How does a small protein grip a loose stretch of chain and a greasy folded surface at the same time? That is the problem posed by this site on D6850_00035, a UPF0102 protein from Roseovarius. Its N-terminal segment offers backbone groups that need hydrogen-bond partners, while a helical patch and the C-terminal tail offer hydrophobic side chains among polar ones. All structures and binding outcomes here are computed, and none has been measured.

The target: MMTMVLLDPVDGRRAPPVARRARGRRAYNSGLAAEERAVALYTAAGLRLLERRWRGASGEIDLILADGDEIVFAEVKQARTHDAAIASLRPEQMRRIHAAGSEYLERCPNGQLSEVRFDLAVVDGAGRCDIMEGAFSHF

The starting design, a 77-residue minibinder: MEIIVRVYKFDKSYYLYIFRNKDKKNNLLQIYKIFIKDGKLEAKQLWKSGEGPSEKDVKEFISKYSDIIIELMKELE

Computed backbone of the complex, before any changes:
């Protein structure tokens, strides 16, 4: 018999809009435009961008950021809806991202003792970006 | 196995995240979309890692604790 424990709820749409960067929903070069919107949202929240499209031996990480001492690894998904973005997550891809994150940490001052989280940044067809913090941190 | 359940809201939609607590870390196991239909809390599985509780067990949990889950959804409104 499994034991299930409810934790406090999370509101993932709280991030402030970046009007200049959130304008337009014209034909994006899909990956690049979505990443730029996610970066704008993170930097407006005070995070510092460390890497874009960083490639480790195990896989590629779309964004790596610092939130103070916490290292944030973010996957950027483009989808018409948040349901579609979530449904497109592939476990093997997530495992590769986690392995690549561990590779990256060897370059960090605290190494594998670093505080880390793994986020999903969802960008819809209207160009709205929402951060699902820790969406697969413990994958 | 200890399973952690958390309500998430993104835009106008609500989700139930199912985590496994292992070595003080939470492993994401499943994600369900949750919504109210005809006064009753409903759930649709959107994603699973290949591990975790059966869909039947999760839906029984949701049914058993529906009032609490609905209260958590209202906290996010």
């Amino acid at each position: 018999m499994m034991t299930m424990v409810l934790l406090d709820p999370v509101d993932g749409r709280r991030a402030p809009p970046v009007a200049r960067r959130a304008r337009g929903r014209r034909a994006y070069n899909s990956g690049l435009a979505a990443e730029e919107r996610a970066v704008a949202l993170y930097t407006a929240a005070g995070l510092r961008l460390l890497e874009r499209r960083w490639r480790g031996a195990s896989g590629e990480i779309d964004l790596i950021l610092a939130d103070g001492d916490e290292i944030v690894f973010a996957e950027v998904k483009q989808a018409r809806t948040h349901d579609a973005a979530i449904a497109s997550l592939r476990p093997e891809q997530m495992r590769r991202i986690h392995a690549a994150g561990s590779e990256y940490l060897e370059r960090c001052p605290n190494g594998q003792l670093s505080e880390v989280r793994f986020d999903l940044a969802v960008v819809d067809g209207a160009g709205r970006c929402d951060i699902m913090e820790g969406a697969f941190s413990h994958f | 196995m200890e399973i952690i359940v958390r309500v998430y809201k993104f835009d106008k939609s609500y989700y139930l995240y199912i985590f496994r607590n292992k070595d003080k870390k939470n492993n994401l196991l499943q994600i369900y979309k949750i919504f109210i239909k005809d006064g009753k809390l409903e759930a649709k599985q959107l994603w699973k890692s290949g591990e975790g509780p059966s869909e039947k067990d999760v839906k029984e949990f949701i049914s058993k604790y529906s009032d609490i889950i609905i209260e958590l959804m209202k906290e996010l409104e």

The binder's first strand pairs with the target's N-terminal segment, its helix lies against that segment, and its other strands face the helical patch and tail. Each mutant is built on the best design so far, the working design, and compared with it. Edits always refer to the binder.

## Loop positions 11, 25 and 26

Do D11S, K25G and N26K leave binding intact? The binder's D11 grazes the target's H82 and D130, N26 brushes the target's S137 and H138, and K25 has no lasting contact.

Yes, and predicted binding improves, so all three are carried forward. K26 now rests against the target's H138, and the binder's Y17 gains a hydrogen bond to the backbone of the target's A135. Removing an acid near the target's D130 may also ease repulsion, but no edit can be credited separately.

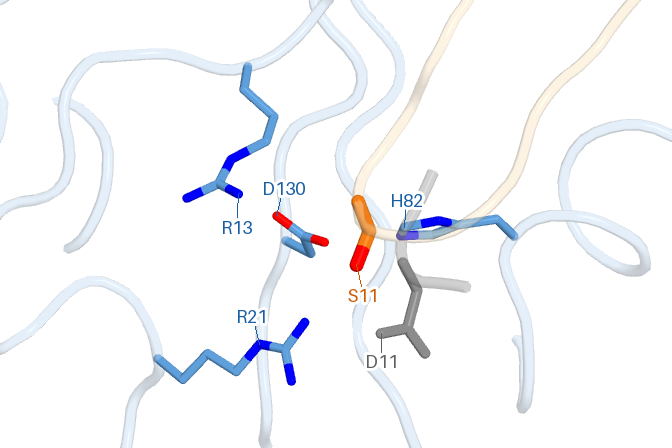
D11S near the target's H82 and D130, with the old side chain gray, the new one orange and target residues blue. Dashes in these pictures mark polar contacts in a single prediction; the text follows the consensus of the predictions, so the two can differ.

## Positions 3, 10 and 26

What do I3G, F10R and K26R do to binding? I3 lies against the target's M2 and M4, F10 against its G12, M132 and A135, and K26 against its H138.

Predicted binding becomes much weaker, and the mutant cannot be placed reliably on the target. Glycine removes a hydrophobic side chain and arginine brings charge to a greasy spot, so either could be responsible.

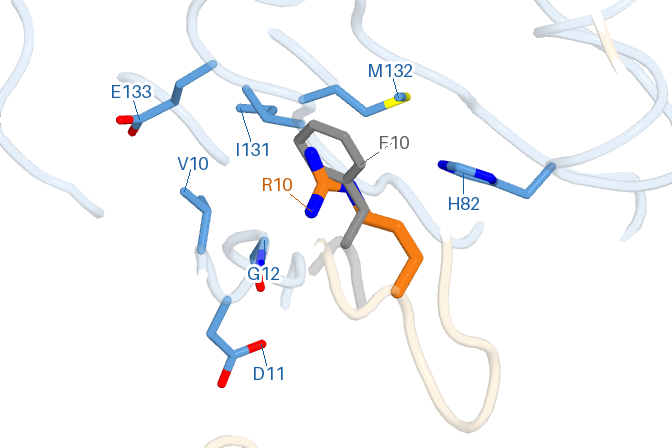
F10R with the target's G12, H82 and M132.

## The third and fourth strands

Is the binder weaker or stronger with L28T, L46I and K48R? L28 touches the target's F139 and shares a backbone hydrogen bond with its H138. L46 covers the target's D83 and I86, and K48 skims its P91.

Far weaker, by prediction, with no trustworthy docked structure. Threonine and isoleucine both branch close to the backbone and may fit poorly where leucine sat, though the cause is unresolved.

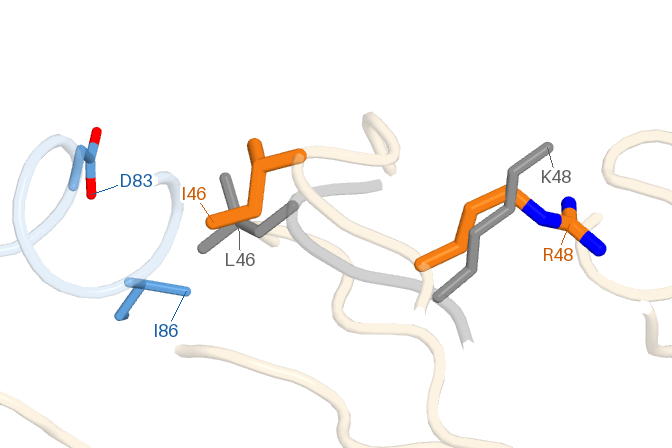
L46I and K48R, shown with the target's D83 and I86.

## Rings at 53 and 76

Do P53H and L76F hurt or help? P53 sits against the target's M2 and M4, and L76, on the helix, meets its P9, V10 and D11.

They hurt predicted binding. F76 keeps the same partners, but H53 has no stable contact, and the binder's I3 loses the target's M4. Poorer cover for the methionines is a plausible cause, though L76F may contribute.

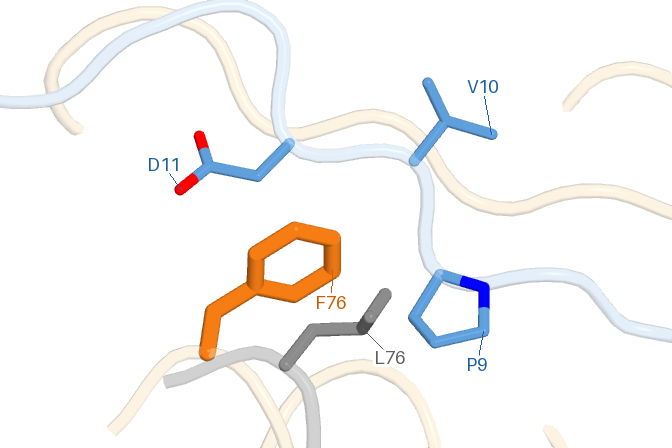
L76F beside the target's P9, V10 and D11.

## Leucine at 10

Which way does affinity move with F10L alone? The phenylalanine touches the target's G12, M132 and A135.

Downward, in the prediction. Leucine keeps the target's M132 but trades the others for V122 and D130, while the binder's Y17 and L28 lose their hydrogen bonds to the tail. Being hydrophobic is apparently not enough here: the ring's size and shape may help seat the neighboring strands.

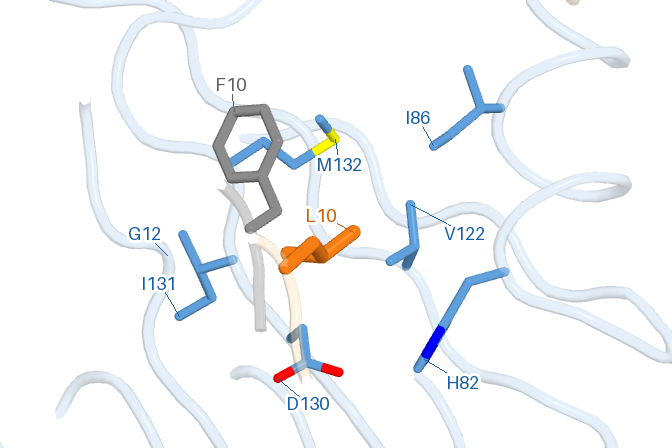
F10L among the target's G12, V122, D130 and M132.

## A hydroxyl at 19

Does F19Y leave binding intact? F19, on the second strand, leans on the target's H138.

No, it is predicted to impair binding. Tyrosine still meets that histidine, while the binder's L76 loses the target's V10. The added hydroxyl gains no hydrogen bond to the target and may be costly to bury, but the contacts offer no clear explanation.

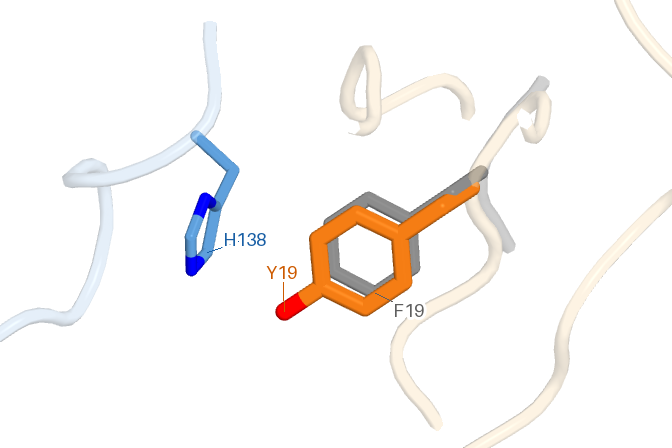
F19Y next to the target's H138.

## The start of the first strand

What follows from E2K and I3V? E2 lightly touches the target's T3 and V5. I3 pairs with their backbone and nestles against the target's M2 and M4.

Modelled binding becomes much weaker. Valine preserves isoleucine's partners and K2 still grazes the target's T3, but the binder's F10, L28 and I69 lose contacts farther away. These shifts do not reveal whether the charge reversal or the smaller side chain is to blame.

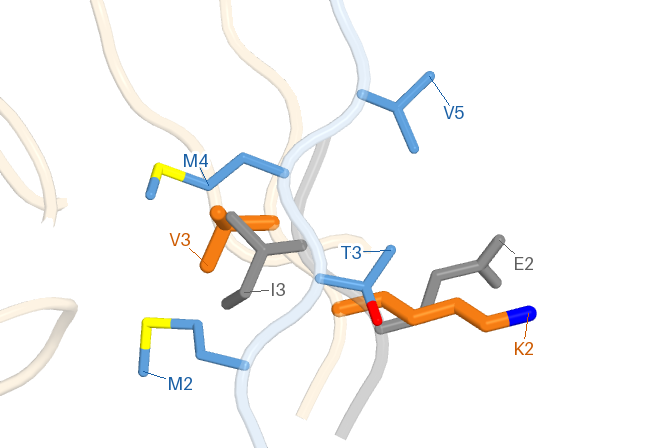
I3V and E2K along the target's M2, T3, M4 and V5.

## Facing the tail

Do Y17M, F19L and K26Q make a weaker or a stronger binder? Y17 touches the target's A135 and hydrogen-bonds to its backbone, while F19 and K26 both contact its H138.

A far weaker one is predicted, with no dependable binding arrangement. Two aromatic rings and a hydroxyl disappear together, which probably undermines the hold on the tail, although their individual costs are unknown.

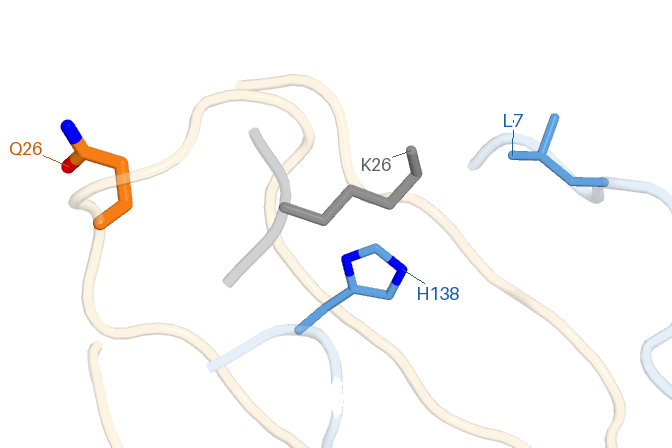
K26Q near the target's L7 and H138, with the mutant laid onto the earlier design's pose.

## Around the helical patch

Do F10Y, Y15N and L46E help or hurt? F10 meets the target's G12, M132 and A135. Y15 and L46 both cover the target's I86 and reach its D83, Y15 through a hydrogen bond.

They hurt badly in the model, which finds no convincing complex. All three add polarity, and glutamate would put a negative charge beside the target's D83. Repulsion and lost hydrophobic cover are both reasonable suspects.

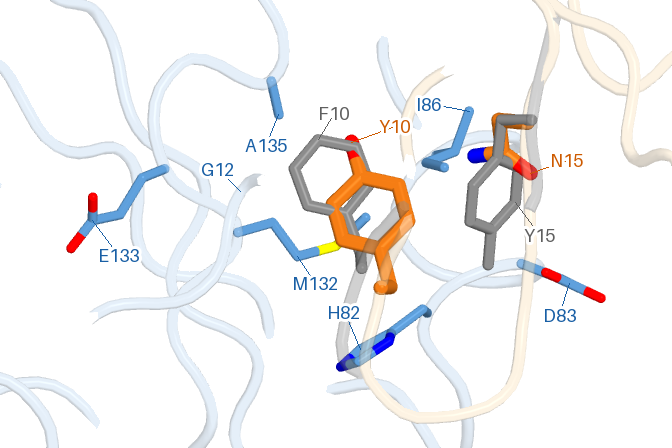
F10Y and Y15N near the target's D83, I86 and M132, with the mutant laid onto the earlier design's pose.

## Glutamine on the helix

Where does L72Q take affinity? The leucine lies against the target's L6 and P9.

Upward, as computed, and the edit joins the working design. Glutamine keeps both contacts and adds a hydrogen bond to the backbone of the target's L7. Its methylenes seem to do leucine's packing job while its amide satisfies a backbone group that leucine cannot. Elsewhere, the binder's Y8 gains a hydrogen bond to the target's H138, and F61 reaches the target's L6.

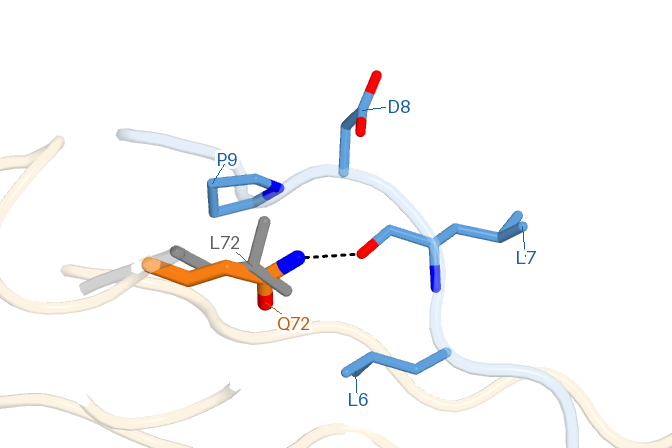
L72Q alongside the target's L6, L7 and P9.

## Trimming positions 49 and 53

Does binding survive S49G and P53A intact? S49 touches the target's P91 and F139, and P53 its M2 and M4.

No, predicted binding suffers. G49 only brushes the target's P91 and R95, and A53 keeps the target's M4 but loses M2. Both edits shrink the contact surface and may loosen the loop, so the cost could be shared.

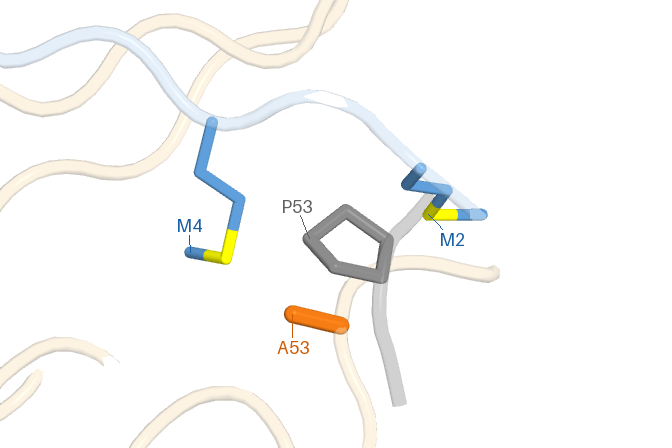
P53A by the target's M2 and M4.

## Positions 9, 72 and 75

How do K9G, Q72L and E75K affect binding? K9 pairs through its backbone with the target's V10 and G12. Q72 contacts the target's L6 and P9 and bonds to its L7 backbone, and E75 skims its P9.

Binding is predicted to weaken. G9 maintains the strand pairing and K75 has no lasting partner, while L72 still packs but gives up the hydrogen bond. That agrees with the earlier benefit of glutamine, though the other edits may matter too.

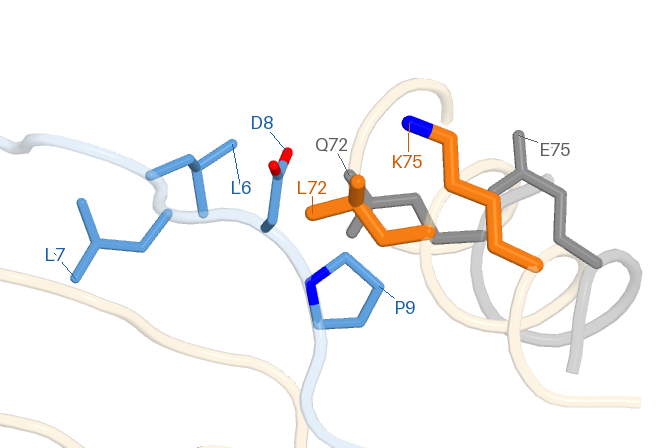
Q72L and E75K near the target's L6, L7 and P9.

## Aromatics at the rim

Is binding weaker or stronger with M1F and K48Y? The binder's M1 grazes the target's M1, M2 and T3, and K48 just reaches the target's P91.

Stronger, the model predicts, and both edits are kept. F1 and Y48 remain at the fringe of the interface, so contacts do not explain the gain. Aromatic residues often favor strands, and these might steady the binder's own sheet.

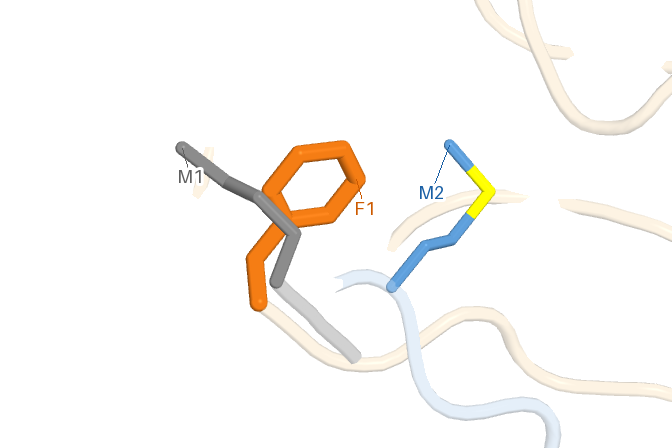
M1F near the target's M2.

## Positions 5, 10 and 47

Do V5A, F10L and W47F hurt or help? The binder's V5 touches the target's M4 and L6, and F10 its G12 and M132. W47 lies among the target's I86, P91, M94, F136 and F139, hydrogen-bonding to its L89 backbone.

They hurt predicted binding severely. A5 loses the target's M4, and L10 exchanges the target's G12 for H82. F47 lacks the indole NH, so the hydrogen bond goes, along with contacts to the target's I86, F136 and F139. Tryptophan looks well suited to bridging helix and tail, but its loss is not tested alone.

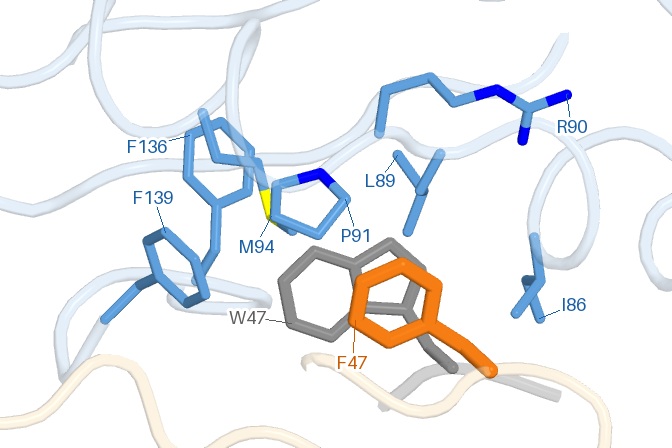
W47F among the target's I86, L89, P91, M94, F136 and F139.

## Positions 2, 10 and 77

In which direction do E2K, F10L and E77Q move affinity? E2 brushes the target's T3 and V5, F10 rests on its G12 and M132, and E77 makes no consistent contact.

Sharply downward, by prediction. K2 now lies against the target's V5, L10 meets its H82 and M132, and Q77 stays free. F10L was already unfavorable alone, and E2K has now appeared in two poor mutants, though never by itself.

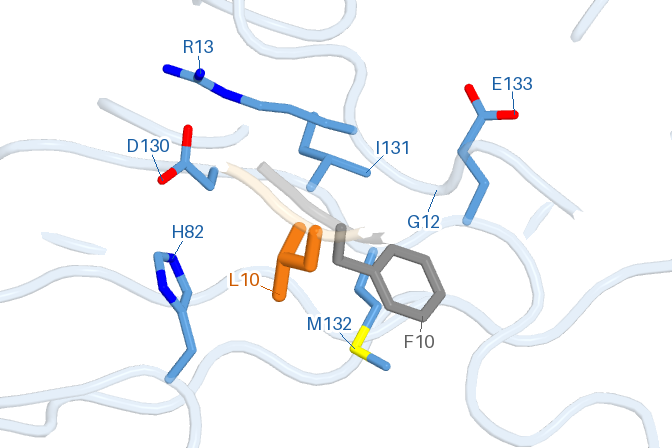
F10L with the target's G12, H82 and M132.

## An acid at 8

Does Y8D leave binding intact? The tyrosine covers the target's V10 and hydrogen-bonds to its H138.

No, modelled binding is greatly impaired. Aspartate holds no steady contact, and the binder's neighboring R6 and V7 lose interactions with the target's L7, D8 and P9. A short, charged side chain probably cannot link the N-terminal segment to the tail as tyrosine does.

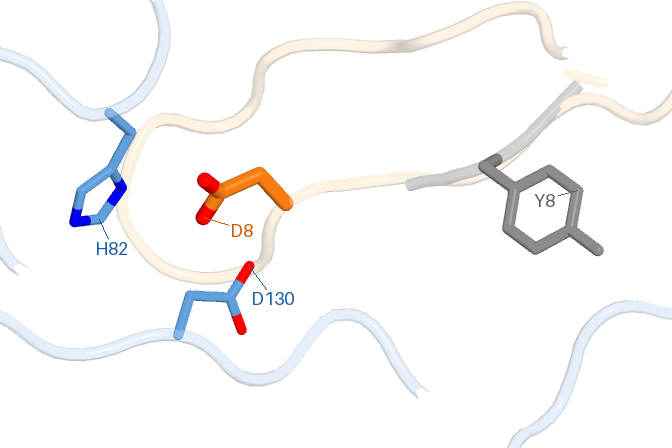
Y8D with the target's H82 and D130, the old binder laid onto the new pose.

## Glutamate at 27

What does N27E mean for binding? This loop asparagine only grazes the target's F139.

Predicted binding becomes much weaker. E27 has no stable partner, the binder's L29 loses the target's F136 and F139, and Y8 loses its bond to the target's H138. The target chain ends at F139, so repulsion from the terminal carboxylate is one possible cause.

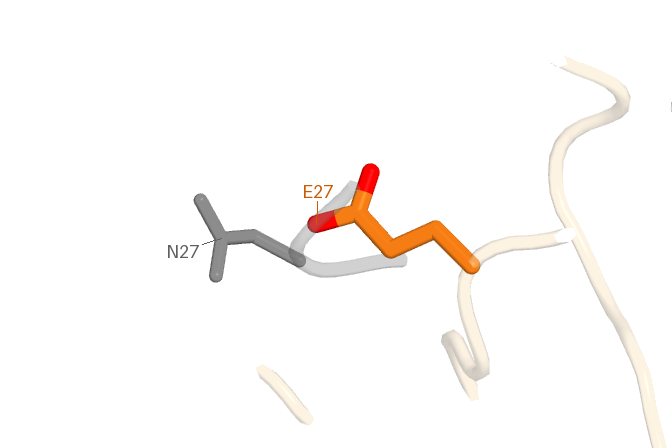
N27E, with the old binder laid onto the new pose and no target residue close enough to draw.

## Serine at 27

Weaker or stronger with N27S, which replaces the same light touch on the target's F139?

Neither: predicted binding is about the same, and the working design keeps asparagine. Serine settles against the target's F139. Since the amide is dispensable, glutamate's charge or length probably caused its penalty.

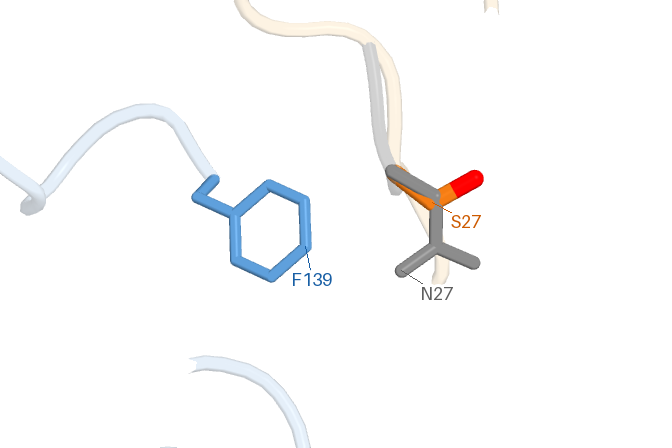
N27S against the target's F139.

## What this target wants

The best design carries M1F, D11S, K25G, N26K, K48Y and L72Q. It is predicted to bind far better than the start, with a confidently modelled interface.

Its sequence: FEIIVRVYKFSKSYYLYIFRNKDKGKNLLQIYKIFIKDGKLEAKQLWYSGEGPSEKDVKEFISKYSDIIIEQMKELE

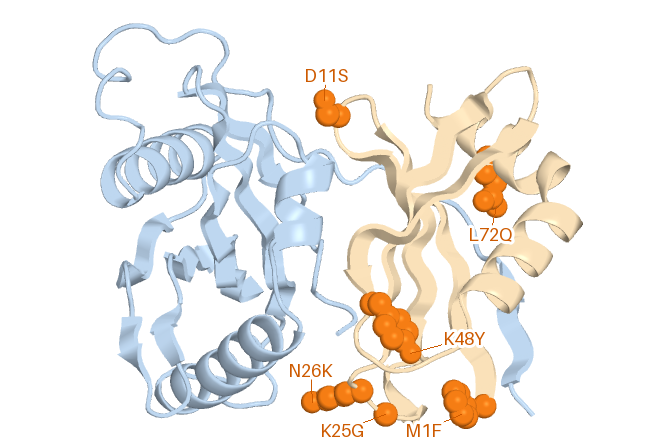
The final complex, with the target pale blue, the binder pale orange and the side chains that differ from the start as orange spheres.

Along the target's N-terminal segment, the predictions favor a paired strand backed by hydrophobic side chains. The binder's I3, V5, P53 and F61 cover the target's M2, M4 and L6, with I68, I69 and L76 continuing that surface along the helix. At binder position 72, glutamine beats leucine, apparently because it can both pack and hydrogen-bond.

Across the helical patch and tail, they favor aromatic residues. Single edits support the binder's Y8, F10 and F19. Its Y15, Y17 and W47 each combine packing with a hydrogen bond, though the evidence for them comes from combined edits. The binder's L29, I31 and L46 add hydrophobic cover, and K33 forms a salt bridge with the target's D83.

The predictions argue against aspartate at binder position 8, leucine at 10, tyrosine at 19 and glutamate at 27, where a small neutral residue suits. Less certainly, they discourage lysine at 2, an acid at 46, and shrinking the side chains that cover the target's N-terminal methionines.